# Side-chain swaps in an antibody Fv modelled against a gammaproteobacterial integrase

The target is an integrase from Gammaproteobacteria, or possibly one domain of it. The site is largely helical, with adjoining loops and strands, and combines a hydrophobic patch with acidic and basic side chains.

Target sequence: MSKELSLAAENGAEVSELPNGLSFNASTGQWRAQYKGQRITYSTARYGDMAKDLAHSALKRMLAGNFDPVADDLLLKYSWRMDDAATQLGLSLGQLRQWMLTGIVNGKEIRSPKRDVQGVDRISGHELMMAQERLRLE

Starting Fv, heavy (HC) and light (LC) variable domains: VH: QVQLVQSGAEVKKPGSSVKVSCKASGYAFINFAISWVRQAPGQGLEWIGGIIPINGGTNYNAKFQGRVTITVDKSTTTAYMELSSLRSEDTAVYFCARGIGGKLRGVFPVWGQGTTVTVSS VL: DIQMTQSPSSLSASVGDRVTITCKASQSVSNDLAWYQQKPGKAPKFLIYAASNRLSGVPDRFSGSGSGTDFTLTISSLQPEDFATYFCQQFYSSPTTFGQGTKLEIK

Folding the sequences together gives this model.
């Protein structure tokens, strides 16, 4: 039994319920997505609670034949202007700002891309990517 | 393995039209803009225009407005650029590129191999 | 349209030299500037996003700086494979525009 599997279980990770290709490396603190020679990791030190979700989203794109590691790298580094982000989400700028202020969009409580007050000019690519997934699931 | 594969070289006479194709694979086609950029021999890069496949929204450089049409076929994940009323100064390598960012204002991490269009009598 | 002007148009340098290429926008583009490398007969290769962020796989000898209207690309220790033409691009407003290019010759 590897130390890494035991440590993941001790940290409350549901290792036995993880999809094939999604794993946690306790020695590095990184979530990994892996499928047919494609691989990407997201550290919990950098992404906190979002690291698992980012890895899982990457795995889904790998399984669908839609994974592009260059695009993922750029999306995580690209700083989206708010109006561009709203367009990408299918929202008006006003709707996006209201969602970020209230946590409510389309009449439902959905985790916003960023918790913030007035004055946010940009959001990150990883915030946008996760917000887009949340809207599609609802 | 993201790829943009363009159609082959074209030799055209002045006054005619050219239609270049760009077959995309390895990513979610509808989620990213496709732009067209050209480069005349020994010259710099010039953005022609682009299209957002999810809604078909286009934007063109004013220099080409009225002569260029950019379209997509979602079912074949292929973009097209048609340039009409060709002149000798339209001789260039034409690239398609996938954009990252919003509203055709993004950066281009992936490019097709280029299509040489030669306009001569 | 936002005009992008590069300096110099060309330069020669030796392996190991530090090289700086500048790009000036006719109006502020915030940090929405990218740098590309192009070798003869090839498509451009994306190097730097948002003035200073290297794309994964780009050597750390490449760095970018600047904001607003004045931007630089620096190659800290030239290698033989760095012979190419370099372009800046503003992606702040439509139409997106490129600088005219800087041809870097090694020798």
């Amino acid at each position: 039994m590897s130390k890494e599997l035991s440590l993941a279980a001790e940290n409350g990770a549901e290792v036995s319920e993880l999809p094939n290709g999604l794993s946690f490396n306790a020695s590095t603190g990184q979530w990994r997505a892996q499928y047919k020679g494609q691989r990407i990791t997201y550290s919990t030190a950098r992404y906190g609670d979002m690291a698992k979700d980012l890895a899982h989203s990457a795995l889904k794109r790998m399984l669908a034949g839609n994974f592009d590691p260059v695009a993922d790298d750029l999306l995580l580094k690209y700083s989206w202007r708010m109006d561009d982000a709203a367009t990408q989400l299918g929202l008006s700028l006003g709707q996006l700002r209201q969602w970020m202020l209230t946590g409510i969009v389309n009449g439902k409580e959905i985790r916003s891309p960023k918790r913030d007050v007035q004055g946010v000019d940009r959001i990150s690519g990883h915030e946008l990517m996760m917000a887009q997934e949340r809207l599609r699931l609802e | 393995q993201v790829q943009l594969v363009q159609s082959g070289a074209e030799v055209k006479k002045p006054g005619s039209s050219v239609k270049v194709s760009c077959k995309a694979s390895g990513y979610a086609f509808i989620n990213f803009a496709i732009s067209w950029v050209r480069q005349a021999p020994g010259q710099g890069l010039e953005w022609i225009g682009g299209i957002i496949p999810i809604n078909g929204g286009t934007n063109y450089n004013a220099k080409f407005q009225g002569r260029v049409t950019i379209t997509v076929d979602k079912s074949t994940t292929t973009a097209y650029m048609e340039l009409s009323s060709l002149r000798s100064e339209d001789t260039a390598v034409y690239f398609c590129a996938r954009g990252i960012g919003g509203k055709l204002r993004g950066v281009f991490p992936v490019w097709g191999q280029g299509t040489t269009v030669t306009v001569s009598s | 349209d936002i005009q992008m002007t590069q300096s110099p148009s060309s330069l020669s340098a030796s392996v190991g030299d530090r090289v700086t290429i500048t790009c000036k926008a006719s109006q502020s583009v915030s940090n929405d500037l990218a740098w590309y490398q192009q070798k003869p007969g090839k498509a451009p290769k994306f190097l730097i996003y948002a003035a200073s962020n290297r794309l994964s796989g780009v050597p750390d000898r490449f760095s970018g700086s600047g904001s607003g209207t004045d931007f630089t690309l620096t190659i800290s220790s030239l290698q033989p494979e760095d012979f190419a033409t370099y372009f800046c691009q503003q992606f702040y407003s439509s139409p997106t525009t490129f600088g005219q290019g800087t041809k870097l010759e090694i020798k």

Numbering runs sequentially along each chain, and residues without an HC or LC label belong to the target. All structures and outcomes are computational estimates from predicted interfaces, with no experimental measurement behind them.

In the starting model, HC I100, HC P109, LC F46, LC Y49 and LC L55 gather around L74, while HC R98 forms a salt bridge with D68. Each mutant is built on and compared with the current lead, initially this starting design.

## HC Y27L

This CDR-H1 swap leaves the score essentially unchanged. The tyrosine only grazes N66, and the smaller leucine does little more against R61 and N66. The pose shifts, bringing HC V2 against N66 and F67 and HC I52 against Q88, while HC I100 leaves A71. These changes may offset one another, and the swap is not kept.

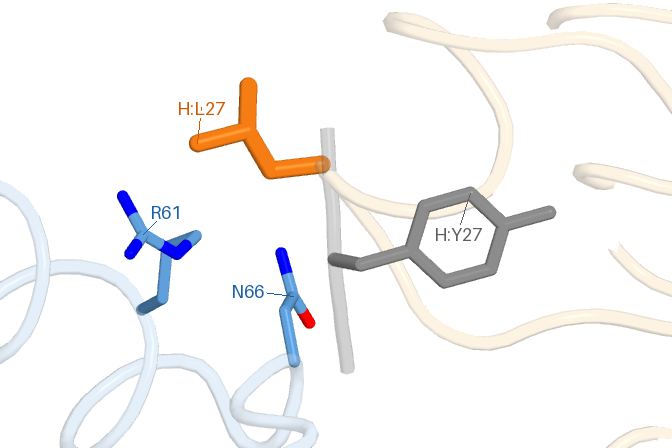
HC Y27L near R61 and N66, with the old binder laid onto the new pose; the old side chain is gray, the new one orange and target residues blue. Each close-up shows one of several predicted models, with close polar atoms joined by dashes; only those that persist from model to model count as bonds in the text.

## LC L55V

Shortening this CDR-L2 leucine to valine gives a mutant level with the current lead. Leucine reaches both V70 and L74, whereas valine reaches only V70. Elsewhere, HC V107 replaces HC P109 against L74, and HC G102 gains a backbone hydrogen bond to Q88. The packing seems to redistribute without net benefit, and leucine stays.

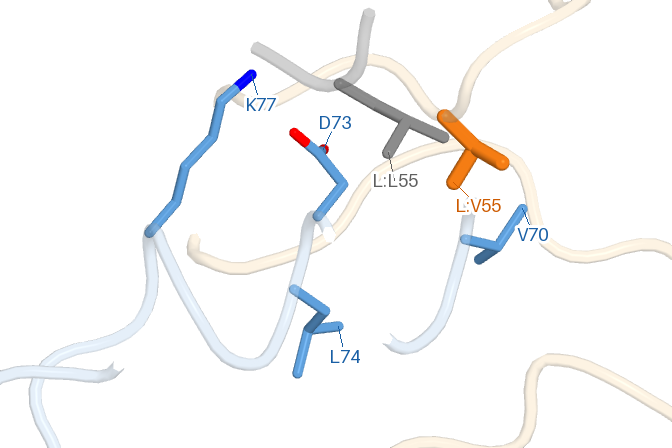
LC L55V with target residues V70, D73, L74 and K77.

## HC G101K

A lysine in place of this CDR-H3 glycine is neither superior nor inferior by the score. Glycine brushes Y78 and W80, while lysine brushes Q88. HC K103 gains a salt bridge with D84, but HC I100 lifts away from A71 and L74, and LC L55 from V70. The ion pair may balance the lost packing. Glycine is retained.

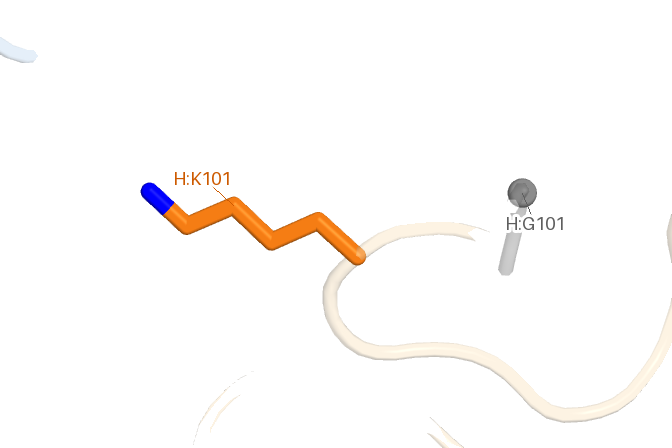
HC G101K, with the old binder laid onto the new pose and no target residue near enough to draw.

## LC Y92D

The mutant with aspartate at this CDR-L3 position is inferior by the score. The original tyrosine makes a backbone hydrogen bond to R81. An acid might seem a natural partner for that arginine, but the mutant cannot be placed reliably on the target, so no contacts are available to explain the decline. The swap is dropped.

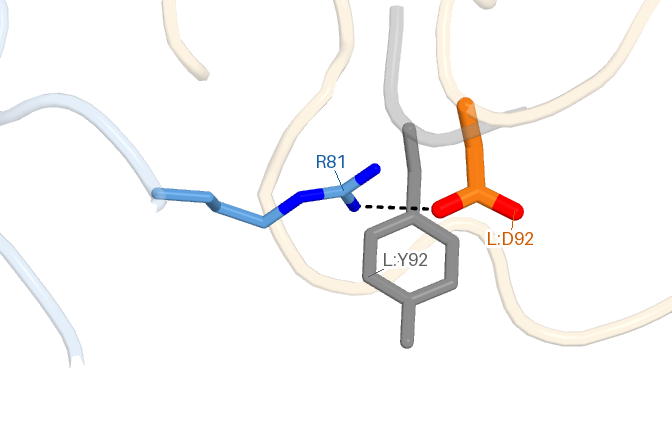
LC Y92D with target residue R81.

## LC R54K

Exchanging arginine for lysine in CDR-L2 makes no appreciable difference to the score. The positive charge is conserved, and a marginal contact with K77 becomes a backbone hydrogen bond. LC L55 meanwhile loses its packing against V70, which may cancel any benefit. The starting design remains the current lead.

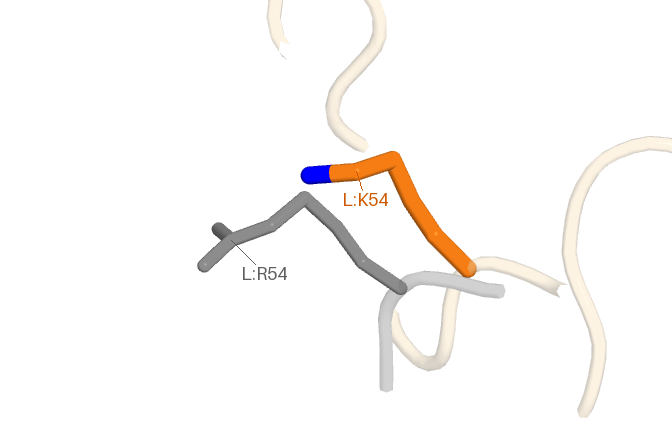
LC R54K, with no target residue close enough to be shown.

## HC R105Q and LC F91T

Together, these swaps in CDR-H3 and CDR-L3 are superior by the score. HC R105 forms a salt bridge with D84 but also lies close to the like-charged R81, whereas the neutral glutamine makes no persistent target contact. HC K103 now pairs with D84. LC F91 rests against Y78, which the smaller threonine only skims.

One plausible reading is that repulsion from R81 is relieved while D84 keeps a basic partner. Neither swap is examined alone, however, so the gain cannot be assigned to either. Both are carried forward.

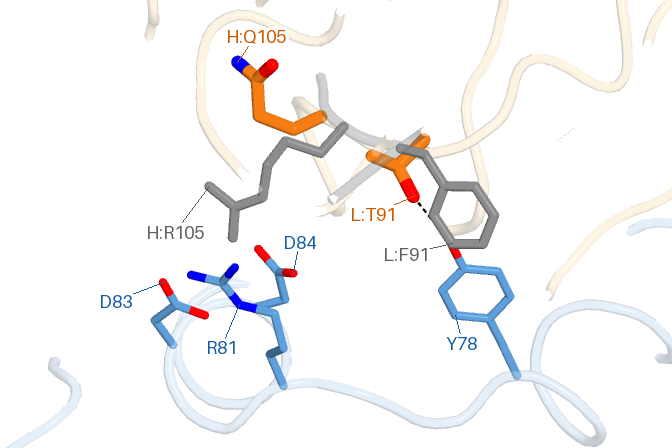
HC R105Q and LC F91T with target residues Y78, R81, D83 and D84.

## HC G26N

By the score, asparagine at this CDR-H1 position is inferior to glycine. Glycine lightly touches the target loop at G65, N66 and F67. Asparagine keeps only the faint contacts with G65 and N66, and the salt bridge between HC K103 and D84 disappears. A side chain here may disturb how the Fv sits, so glycine stays.

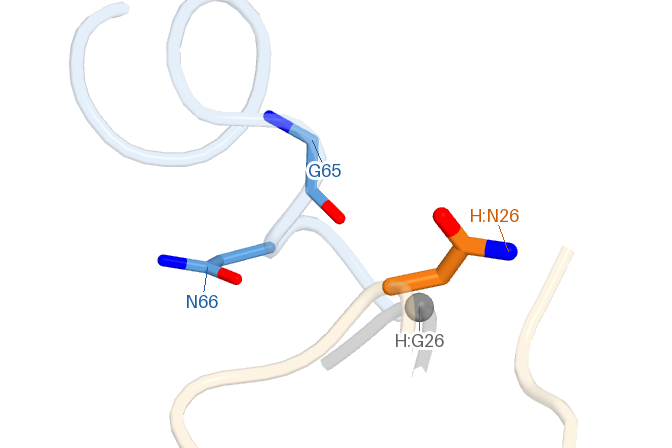
HC G26N beside target residues G65 and N66.

## LC D32W

Replacing this CDR-L1 aspartate with tryptophan is inferior by the score. The aspartate lies just within reach of R122, and the mutant yields no dependable model of the complex. Losing a complementary charge or crowding the interface with an indole could be responsible, though neither can be confirmed. The current lead is unchanged.

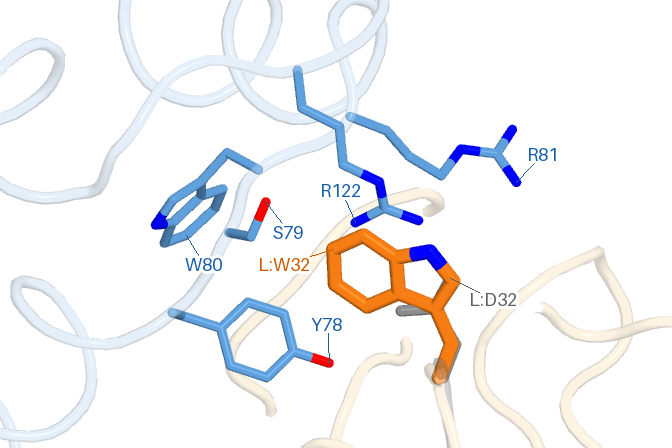
LC D32W laid onto the earlier design's pose, with target residues Y78, S79, W80, R81 and R122.

## LC Y92N

With asparagine at this CDR-L3 position, the mutant scores on a par with the current lead. The backbone hydrogen bond to R81 fades to a glancing contact, so neither that bond nor the aromatic ring appears essential. The earlier decline with the similarly sized aspartate may therefore reflect its charge, although the two mutants have different backgrounds. Tyrosine is kept.

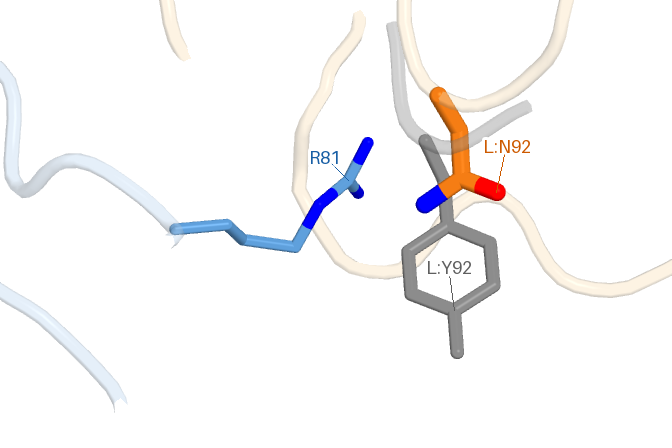
LC Y92N with target residue R81.

## HC G26W

Tryptophan in place of the CDR-H1 glycine proves inferior by the score. Of the light contacts with G65, N66 and F67, only that with N66 survives, and HC F32 loses the packing against A71 that it has in the current lead. Since a small amide and a large aromatic both fare poorly, the position may depend on glycine's compactness or backbone freedom. The swap is discarded.

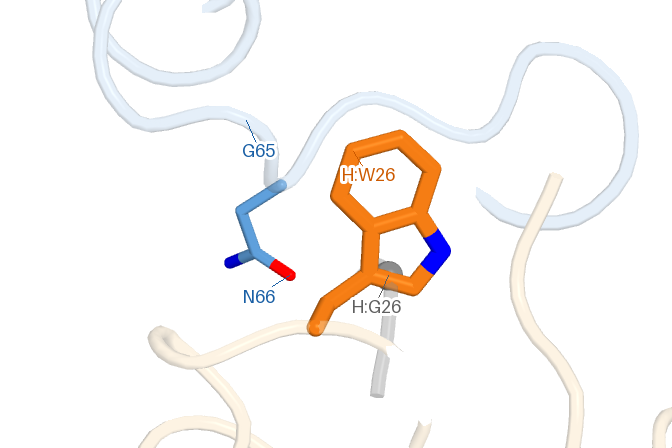
HC G26W beside target residues G65 and N66.

## HC G102L

Leucine at this CDR-H3 position is far superior by the score. In the current lead, glycine offers only a backbone hydrogen bond to Q88. Leucine preserves that bond and also lies against T87 and Q88. Although polar, these helical residues present methyl and methylene groups that an aliphatic side chain can cover, which probably accounts for the gain. This mutant becomes the current lead.

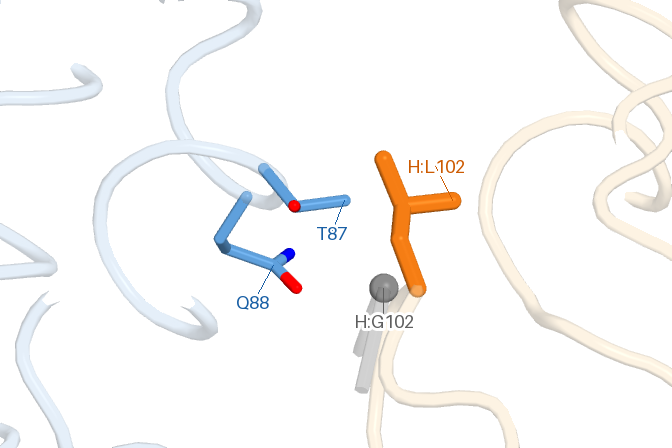
HC G102L with target residues T87 and Q88.

## HC R98Y

Tyrosine at the base of CDR-H3 is far inferior to arginine by the score. The salt bridge with D68 is lost, and the ring finds no lasting partner on the target. The pose also moves, separating HC V2 from D68 and HC F32 from A71. The ion pair may help anchor this side of the interface, and arginine is retained.

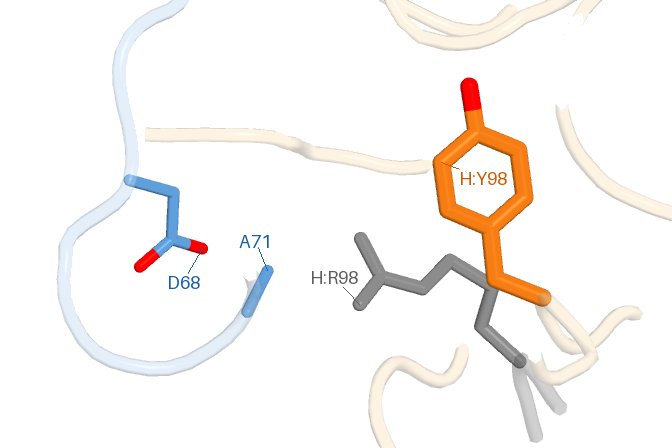
HC R98Y with target residues D68 and A71.

## HC R98Q

The glutamine mutant at the same position is inferior by the score. Glutamine is polar and flexible but uncharged, and it gives up the D68 salt bridge without forming a stable contact of its own. Both replacements thus point to the value of the charge pair, and the larger penalty for tyrosine may come from the accompanying change of pose. Arginine again stays.

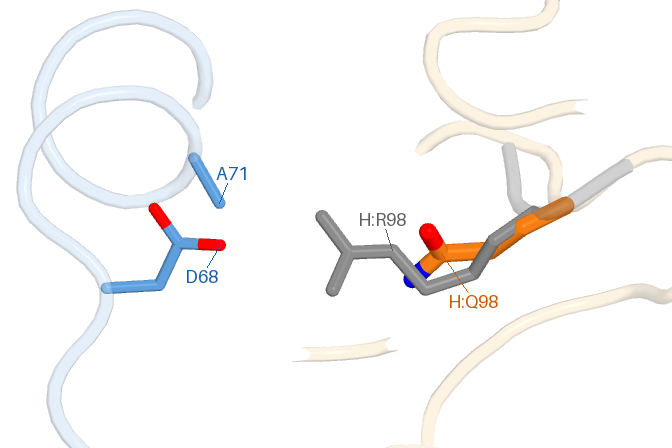
HC R98Q with target residues D68 and A71.

## HC V107P

Swapping this CDR-H3 valine for proline gives a mutant that is superior by the score. Valine only grazes L74, whereas the proline ring sits against Y78. LC D32 and LC T91 gain hydrogen bonds to Y78, and LC S30 gains one to R122, although HC I100 loses its packing with L75. Proline restricts the backbone and may hold the loop in a shape that lets both chains close around Y78. The swap is carried forward.

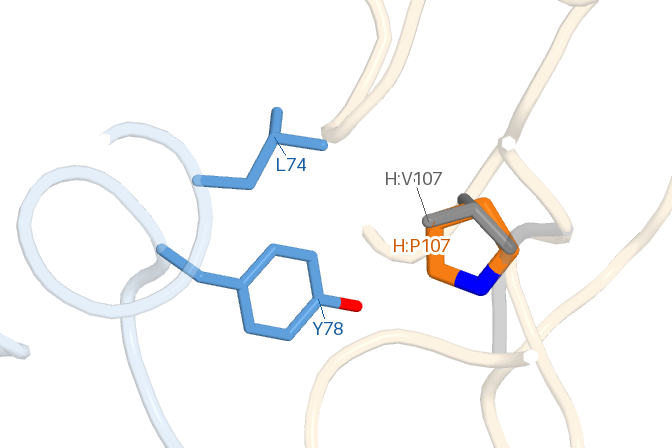
HC V107P with target residues L74 and Y78.

## LC S30Y

The score is about the same with tyrosine in place of this CDR-L1 serine. Serine's hydrogen bond to R122 gives way to slight contacts with V120 and R122. That bond therefore seems dispensable, but the ring brings no evident advantage, and serine is kept.

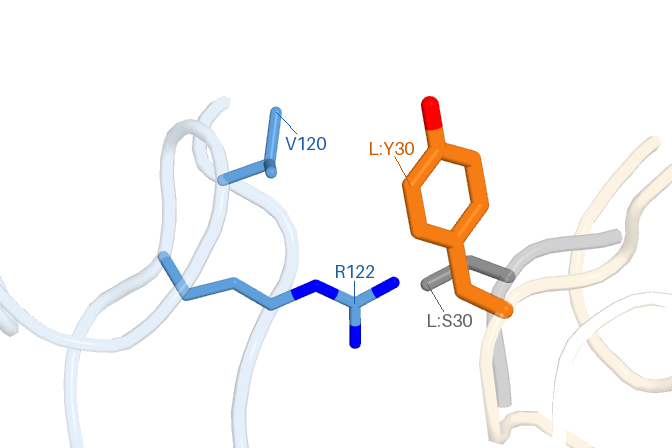
LC S30Y with target residues V120 and R122.

## Final design and the preferences of the site

The best design of the series carries HC G102L, HC R105Q, HC V107P and LC F91T. It is far superior to the start by the score, and its interface is predicted with confidence.

Final sequence: VH: QVQLVQSGAEVKKPGSSVKVSCKASGYAFINFAISWVRQAPGQGLEWIGGIIPINGGTNYNAKFQGRVTITVDKSTTTAYMELSSLRSEDTAVYFCARGIGLKLQGPFPVWGQGTTVTVSS VL: DIQMTQSPSSLSASVGDRVTITCKASQSVSNDLAWYQQKPGKAPKFLIYAASNRLSGVPDRFSGSGSGTDFTLTISSLQPEDFATYFCQQTYSSPTTFGQGTKLEIK

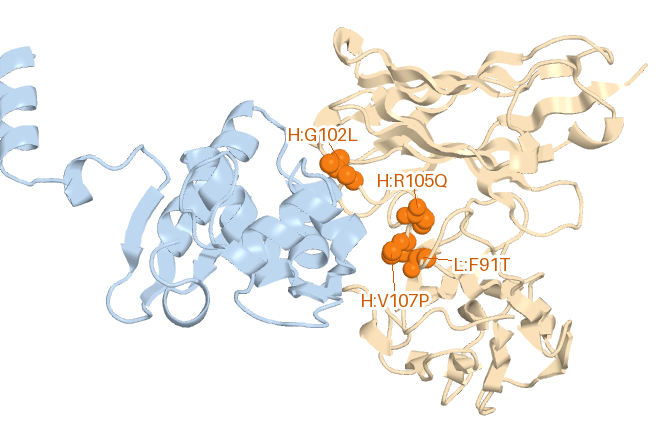
The whole final complex, with the target pale blue, the binder pale orange and side chains that differ from the start as orange spheres.

The predictions favor hydrophobic and aromatic side chains over L74 and Y78, supplied by HC I100, HC P107, HC P109, LC F46, LC Y49 and LC L55. Small polar residues at LC 32 and LC 91 add hydrogen bonds to Y78. The clearest gain in predicted binding comes from an aliphatic side chain at HC 102 that covers T87 and Q88 while keeping the backbone hydrogen bond.

Around this core, the models favor complementary charges: arginine at HC 98 for D68, lysine at HC 103 for D84 and aspartate at LC 32 for R122. A neutral residue at HC 105 is favored too, though only tested together with LC T91. HC 27, HC 101, LC 30, LC 54 and LC 55 tolerate the swaps examined without benefiting from them. The predictions argue against removing the charge at HC 98, replacing the glycine at HC 26, or placing tryptophan at LC 32 or aspartate at LC 92.